Designing a helical minibinder against an ascorbate-specific EIIA protein

A tyrosine on a loop marked the site, with its ring available for packing and its backbone for hydrogen bonding. It belonged to our target, the ascorbate-specific PTS system EIIA component from Selenomonadaceae. Every structure and outcome I describe came from a model's prediction rather than an experiment.

The target sequence was: MIRDVIQDSHILLNMSPKDWQESIRLVAQPLLKEKYITQNYIEAMVNAVKQYGAYIVVGKGVALAHARPEEGVQKLGLSVMTLKDPIAFGNQENDPVKLIFCLAAIDSKAHLDIMRSIVHIINENWKINEIVAQKNLMDFKKTLEKIEENSKND

The starting minibinder, 64 residues long, was: MSEWEKRIRRLEEEIKELAKDHPGGFPILMSAIFMIFLLKEAKNEEEFEKIARRVEKRIKELRQ

Folding the sequences together gives this model.
């Protein structure tokens, strides 16, 4: 469950980064401050996008910032940021991005498990729209919880 | 096995093979696998085809 890995300090609402590089640096800050990741991990995420393009834009308006665990993941963590002003990463089909996750997973299994949980909360446009519309932390958490419960599926 | 499941398996295998040797490696592989998870959640044929075409485009980009 995403609510098991996201703390209140990992949620950044209504942010306005200037561009995609700043957005990655910004969403990563809670995890850096709390020592889930190192500065090297942030540089690795930025450099990978510079070198290989906008591969981290994984759904309509959704990016999943991540890099290799050995480049600086210290413990399992997830942060999330909503954008007041959506930004382009360079992905024609999925830009502009309005919802960004930063994933710090210690190994491939943890990485896959969190990705499956994220899929369930963003697999329909209405879910993304509900998540990004929230203006305060309490409403955001309630919305996320409701979507996860209603996405219960099996 | 359904036709969707067969197509998903072929796309997943192709992504894994291409990403294994890709200079971007792990993050490229994980991003492509995320799109496979989305494909597995498709509710109807229209949605499935839309996502599948995005996966196929990613494969084409990996080859270039």
């Amino acid at each position: 469950m995403i609510r098991d890995v996201i703390q209140d300090s990992h949620i950044l609402l209504n942010m306005s980064p200037k561009d995609w590089q700043e957005s990655i640096r910004l969403v990563a800050q809670p995890l850096l401050k709390e020592k889930y990741i190192t500065q090297n991990y942030i540089e690795a995420m930025v450099n990978a996008v510079k070198q290989y393009g906008a591969y981290i834009v994984v759904g309509k308006g959704v990016a999943l910032a991540h890099a290799r665990p050995e480049e600086g993941v210290q413990k399992l963590g997830l942060s999330v940021m909503t954008l007041k002003d959506p930004i382009a990463f360079g992905n024609q089909e999925n830009d502009p991005v309005k919802l960004i996750f930063c994933l710090a997973a210690i190994d491939s299994k943890a990485h896959l498990d969190i990705m499956r949980s994220i899929v369930h909360i963003i697999n329909e446009n209405w879910k993304i729209n509900e998540i990004v519309a929230q203006k305060n932390l309490m409403d955001f958490k309630k919305t996320l919880e409701k979507i996860e419960e209603n996405s219960k599926n099996d | 096995m359904s036709e969707w499941e067969k197509r998903i398996r072929r796309l997943e295998e192709e992504i894994k093979e291409l990403a294994k040797d890709h200079p971007g490696g792990f993050p490229i592989l994980m991003s492509a696998i995320f799109m496979i998870f989305l494909l597995k959640e498709a509710k109807n044929e229209e949605e499935f085809e839309k996502i599948a075409r995005r996966v196929e485009k990613r494969i084409k980009e990996l080859r270039q």

That tyrosine was the target's Y55. The binder laid its second helix across it, from target Y52 and H66 at one end to a hydrophobic patch around target M115 and V119 at the other. Its third helix reached target Y55 and E93. Each mutant was made from the best design so far, which I will call the working design.

The first mutant, F34A in the middle of helix 2, looked like a worse binder than the start in the prediction. The phenylalanine had nestled among target V58, L64, M115, I118, V119 and I122, whereas alanine reached only V58. Removing the ring presumably left that hydrophobic pocket unfilled.

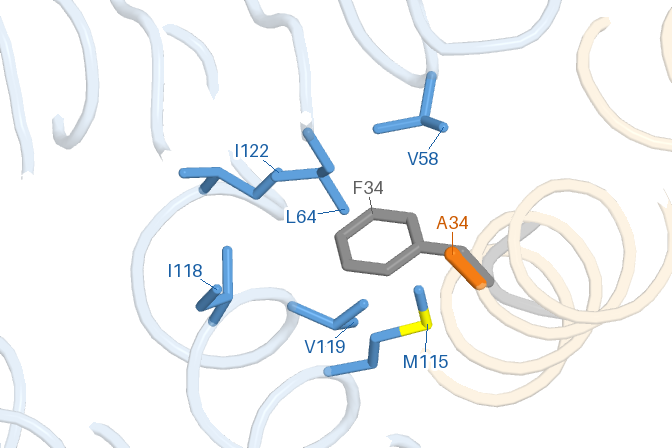
F34A is shown with the old side chain in gray, the new in orange, and target V58, L64, M115, I118, V119 and I122 in blue. Here and below, any dashes link polar atoms that lie close in one sampled model; the description keeps to bonds found in a majority of the models.

Next, P27W and F34V, both in helix 2, were together predicted to weaken binding. Tryptophan traded proline's packing on target Y55 for A48, Y52 and A67, while valine kept only V58 and M115 of the target's pocket. Either edit could have been responsible.

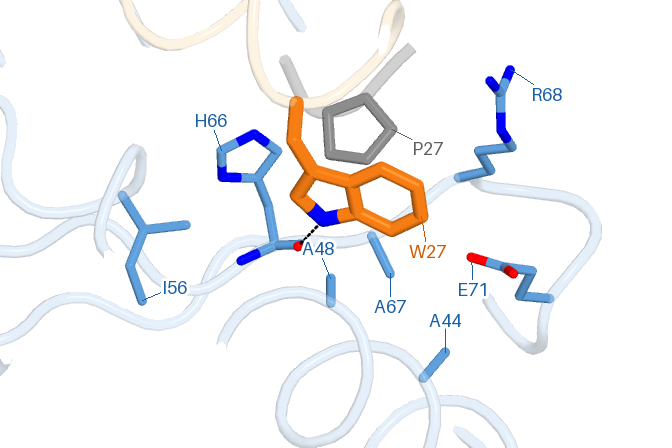
P27W is shown with target A48, H66, A67 and R68.

For I33M with E41L, also in helix 2, the computed verdict was beneficial. Methionine lay against target L112, where isoleucine had touched M115. Leucine kept glutamate's contacts with target V119 and H120 and added N123. An uncharged side chain may have suited that greasy edge better, though neither edit was tested alone. Both entered the working design.

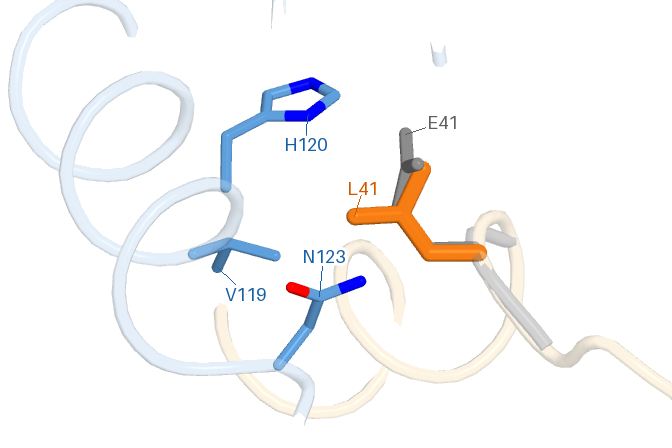
E41L is shown with target V119, H120 and N123.

G24E, near the start of helix 2, was modelled as probably a neutral change. Glycine's backbone had hydrogen-bonded to target R68, while glutamate only grazed R68 and Y52. Binder H22 and P23 let go of target Y52, perhaps offset by binder K50 meeting target E93 and binder R58 meeting target Y55. The edit was not kept.

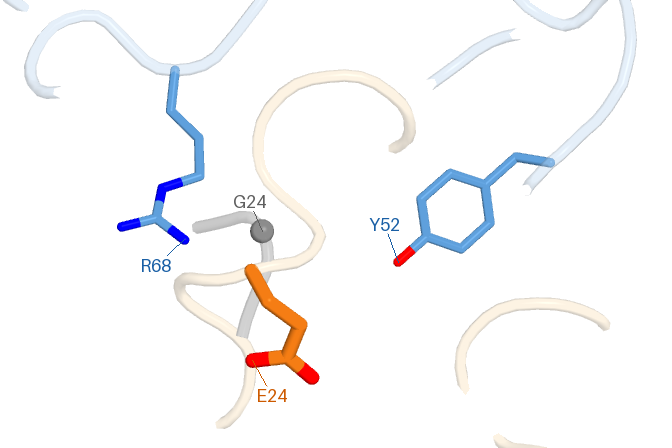
G24E is shown with target Y52 and R68, the old binder superimposed on the new pose.

The mutant with P23Y and M35I in helix 2 came out as a poorer predicted binder. Position 23 moved its backbone hydrogen bond from target Y52 to R68 and leaned on that arginine, while binder G24 lost its own bond there. Position 35 only brushed target V58 either way. Helix 3 gained hydrogen bonds, so the contacts did not clearly explain the decline.

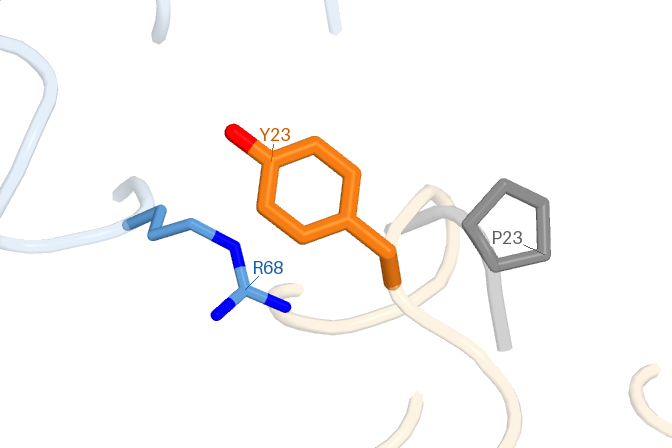
P23Y is shown with target R68, the old binder superimposed on the new pose.

S31R, midway along helix 2, was expected to weaken binding greatly. Serine had sat against target Y55 and hydrogen-bonded to its backbone. With arginine, the binder could not be placed reliably at all. My inference is that so close an approach left no room for a long, charged side chain.

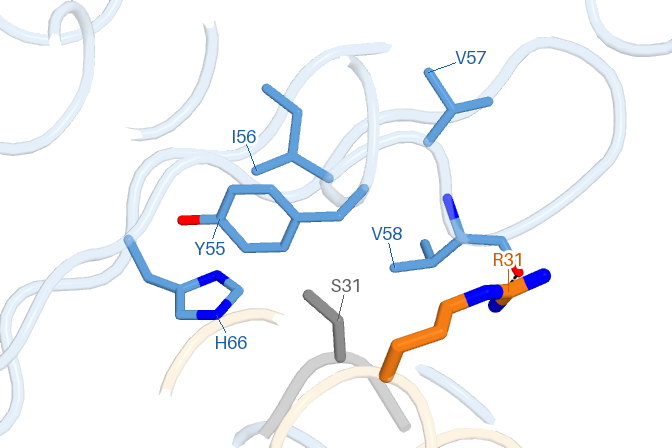
S31R is shown with target Y55, I56, V57, V58 and H66.

The prediction for R54Q, in helix 3, was favorable. Arginine had formed a salt bridge with target E93; glutamine rested against E93 and hydrogen-bonded to target N94. Binder R58 also gained a bond to target Y55's backbone, and binder M35 settled onto target V58, although binder residues 22 to 24 lost contacts. The shorter, neutral amide may have let helix 3 sit more snugly. R54Q was carried forward.

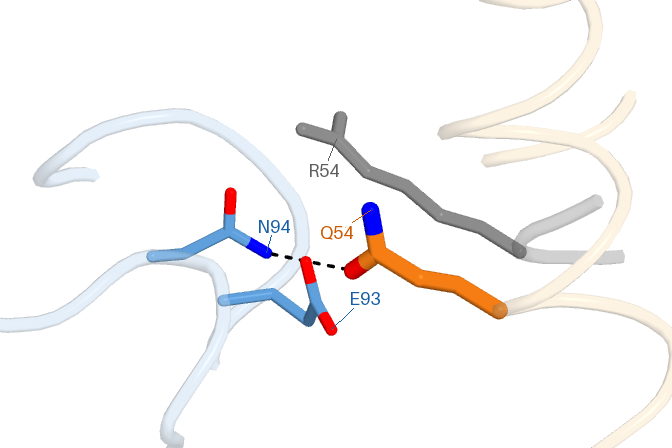
R54Q is shown with target E93 and N94.

F34L with F37I, a turn apart in helix 2, probably made a worse binder, according to the model. Leucine lost target L64, I118 and I122, and isoleucine lost target L112. Both were still hydrophobic, which suggested that this surface also needed size and reach.

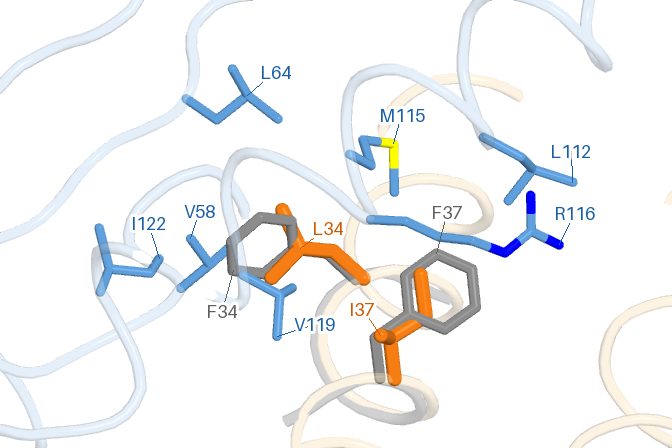
F34L and F37I are shown with target V58, L64, L112, M115, R116, V119 and I122.

The F37W mutant looked weaker than the working design in predicted binding. Tryptophan covered the same target residues as phenylalanine: L112, M115, R116 and V119. Nearby, binder L38 gained target I122 and binder L41 lost target V119. The larger ring may have nudged its neighbors, but the contacts gave no clear reason.

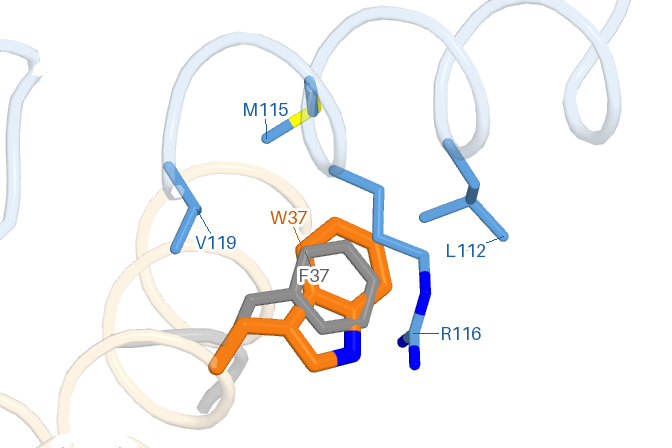
F37W is shown with target L112, M115, R116 and V119.

E14Q in helix 1 with I28V in helix 2 was predicted to leave binding about unchanged. Position 14 had no lasting contact with the target in either form, and valine lay on target Y52 and Y55 as isoleucine had. The extra carbon seemed dispensable, and the working design stayed as it was.

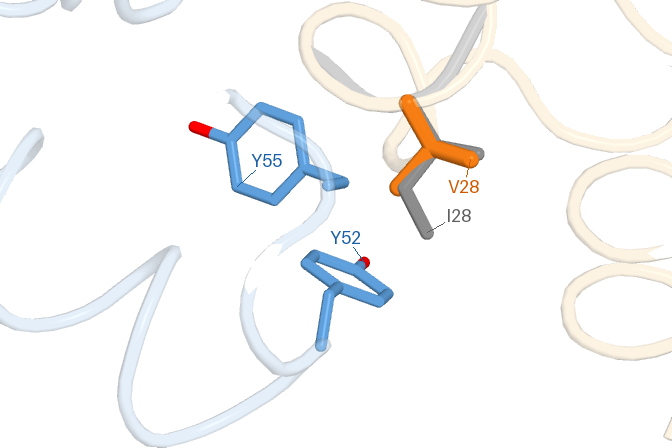
I28V is shown with target Y52 and Y55.

For P27K with F34S in helix 2, the computed verdict was severely detrimental. Proline had fitted against target Y55 and phenylalanine had filled the pocket, but the mutant gave no trustworthy arrangement to compare. A long, charged residue in a close space and a small polar one facing a greasy pocket were both plausible liabilities.

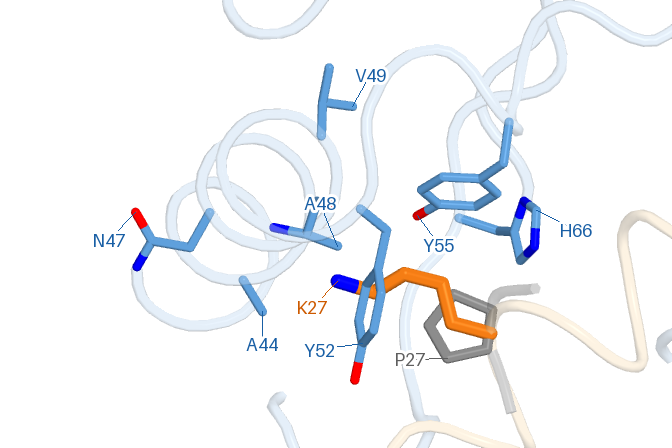
P27K is shown with target A48, Y52, Y55 and H66, the mutant superimposed on the earlier design's pose.

F26A, early in helix 2, was probably neutral by the model's estimate. The ring had spread over target A67, R68, P69 and H111; alanine kept only R68, which binder P27 now touched too. Evidently a well-connected side chain need not contribute much. The working design retained F26.

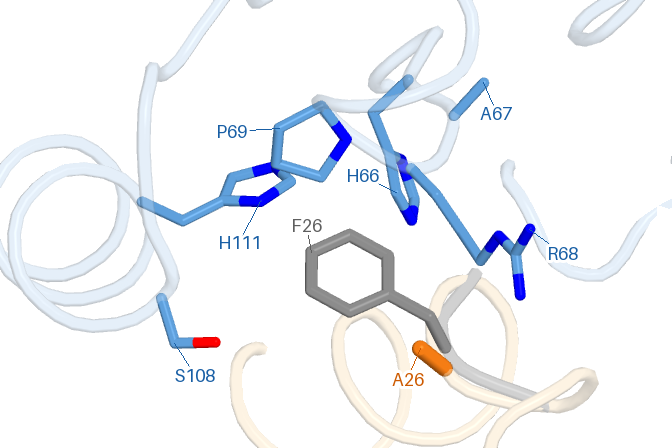
F26A is shown with target A67, R68, P69 and H111.

P27W, now on its own, looked like a worse binder in the model. Tryptophan reached target A48, Y52, A67 and R68 and hydrogen-bonded to the backbone of H66, but left Y55. Binder F26, V-shaped or not, is best read with its neighbors here: it lost target H111, while binder I28 and M35 lost target Y52 and V58. The bulky ring probably made its contacts at the expense of the helix's overall fit.

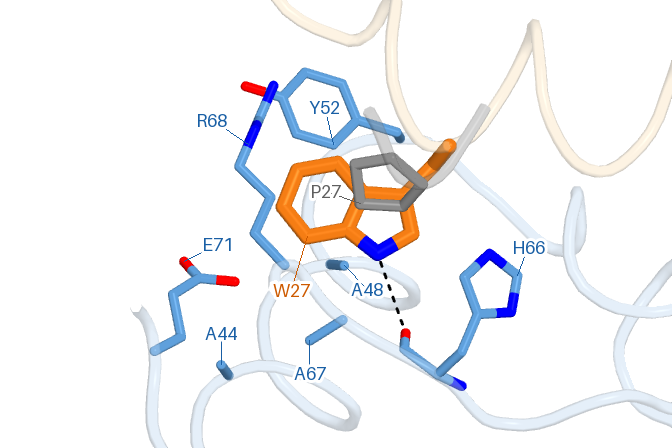
P27W is shown with target A48, Y52, H66, A67 and R68.

P27T with S31Y, a turn apart in helix 2, was predicted to weaken binding sharply. Threonine scarcely reached target Y55 and H66. Tyrosine still touched target Y55 but lacked serine's hydrogen bond, and binder R58 lost its bonds to the backbone of target Y55 and V57. As with S31R, bulk at position 31 may have been the trouble, though the proline's removal could share the blame.

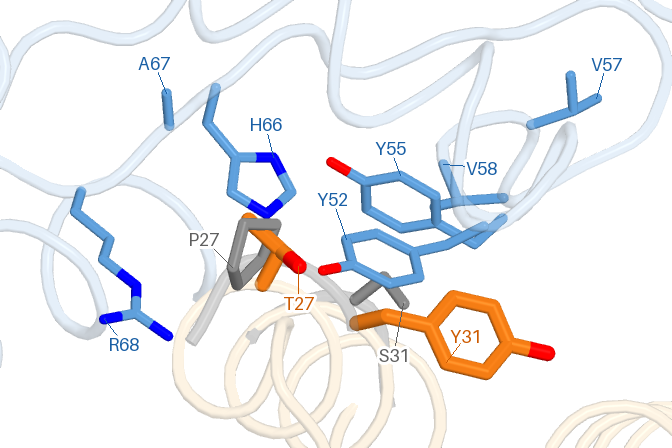
P27T and S31Y are shown with target Y52, Y55, V57 and H66.

G25F with I28V, early in helix 2, was computed to be beneficial. Glycine had made no steady contact, whereas phenylalanine lay against target Y52, and valine kept target Y52 and Y55. Binder L62 also met target Y52, and binder F26 reached target S108. Since I28V had appeared in a neutral mutant, I suspect the new aromatic packing helped, but G25F was never tried alone. Both edits joined the working design.

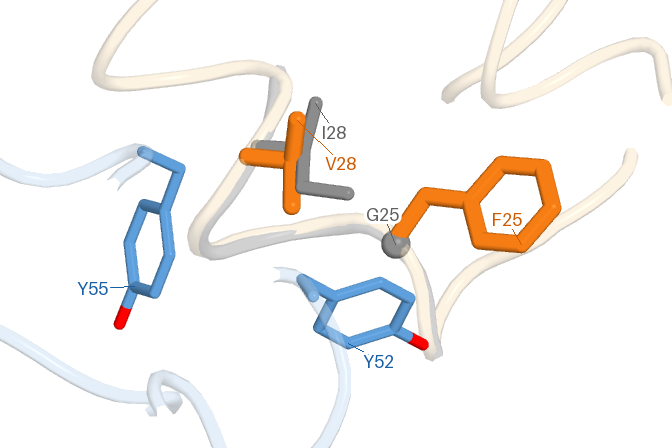
G25F and I28V are shown with target Y52 and Y55.

F26Y in helix 2 was modelled as probably making no difference. Tyrosine kept the ring's contacts with target A67, R68, P69, S108 and H111 and added a hydrogen bond to H111. Such a bond may merely replace one to water, and alanine had already suggested a tolerant position. The edit was not adopted.

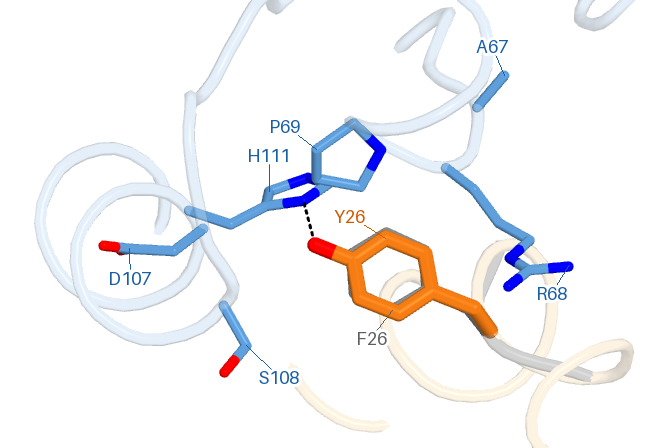
F26Y is shown with target A67, R68, P69, S108 and H111.

The mutant with A19L in helix 1 and L29T in helix 2 looked neither better nor worse in predicted binding. Neither position engaged the target steadily before or after, which probably explained it, although binder P27 picked up target A48. Neither edit was kept.

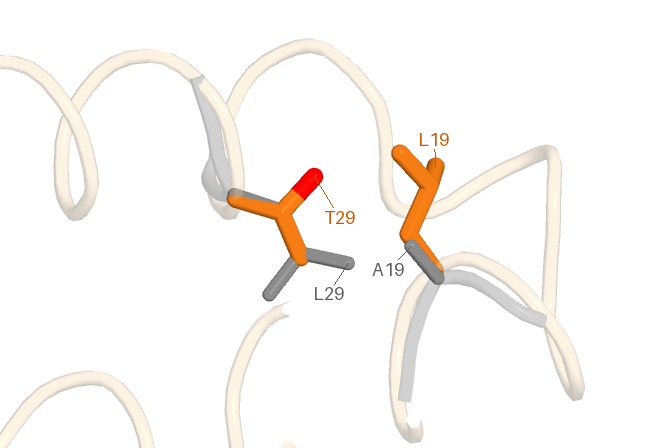
A19L and L29T are shown, with no target residue near enough to draw.

The best design overall therefore carried G25F, I28V, I33M, E41L and R54Q. It was predicted to bind far better than the start, with a confidently modelled interface.

Its sequence was: MSEWEKRIRRLEEEIKELAKDHPGFFPVLMSAMFMIFLLKLAKNEEEFEKIARQVEKRIKELRQ

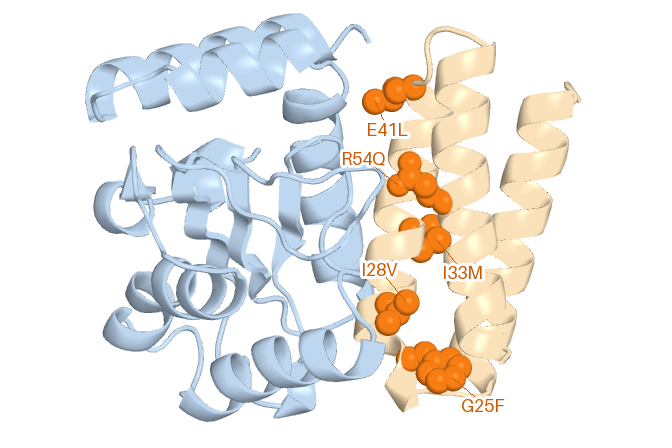
The final complex is shown with the target in pale blue, the binder in pale orange, and the side chains that differ from the start as orange spheres.

So what did this target want? The predictions favored phenylalanine at binder position 34, filling the pocket between target V58, L64 and the M115 helix, and another at binder position 37 lying along that helix. They favored small residues against target Y55, namely proline at binder position 27 and a hydrogen-bonding serine at 31. Around that core, they preferred binder M33 with L41 beside the hydrophobic patch, binder F25 with V28 against target Y52, and a neutral glutamine at binder position 54 facing target E93 and N94. Binder position 26 was forgiving. The things to avoid, by these predictions, were shrinking the binder's F34, putting tryptophan at 27 or 37, and above all crowding the target's tyrosine loop with a large side chain at 31.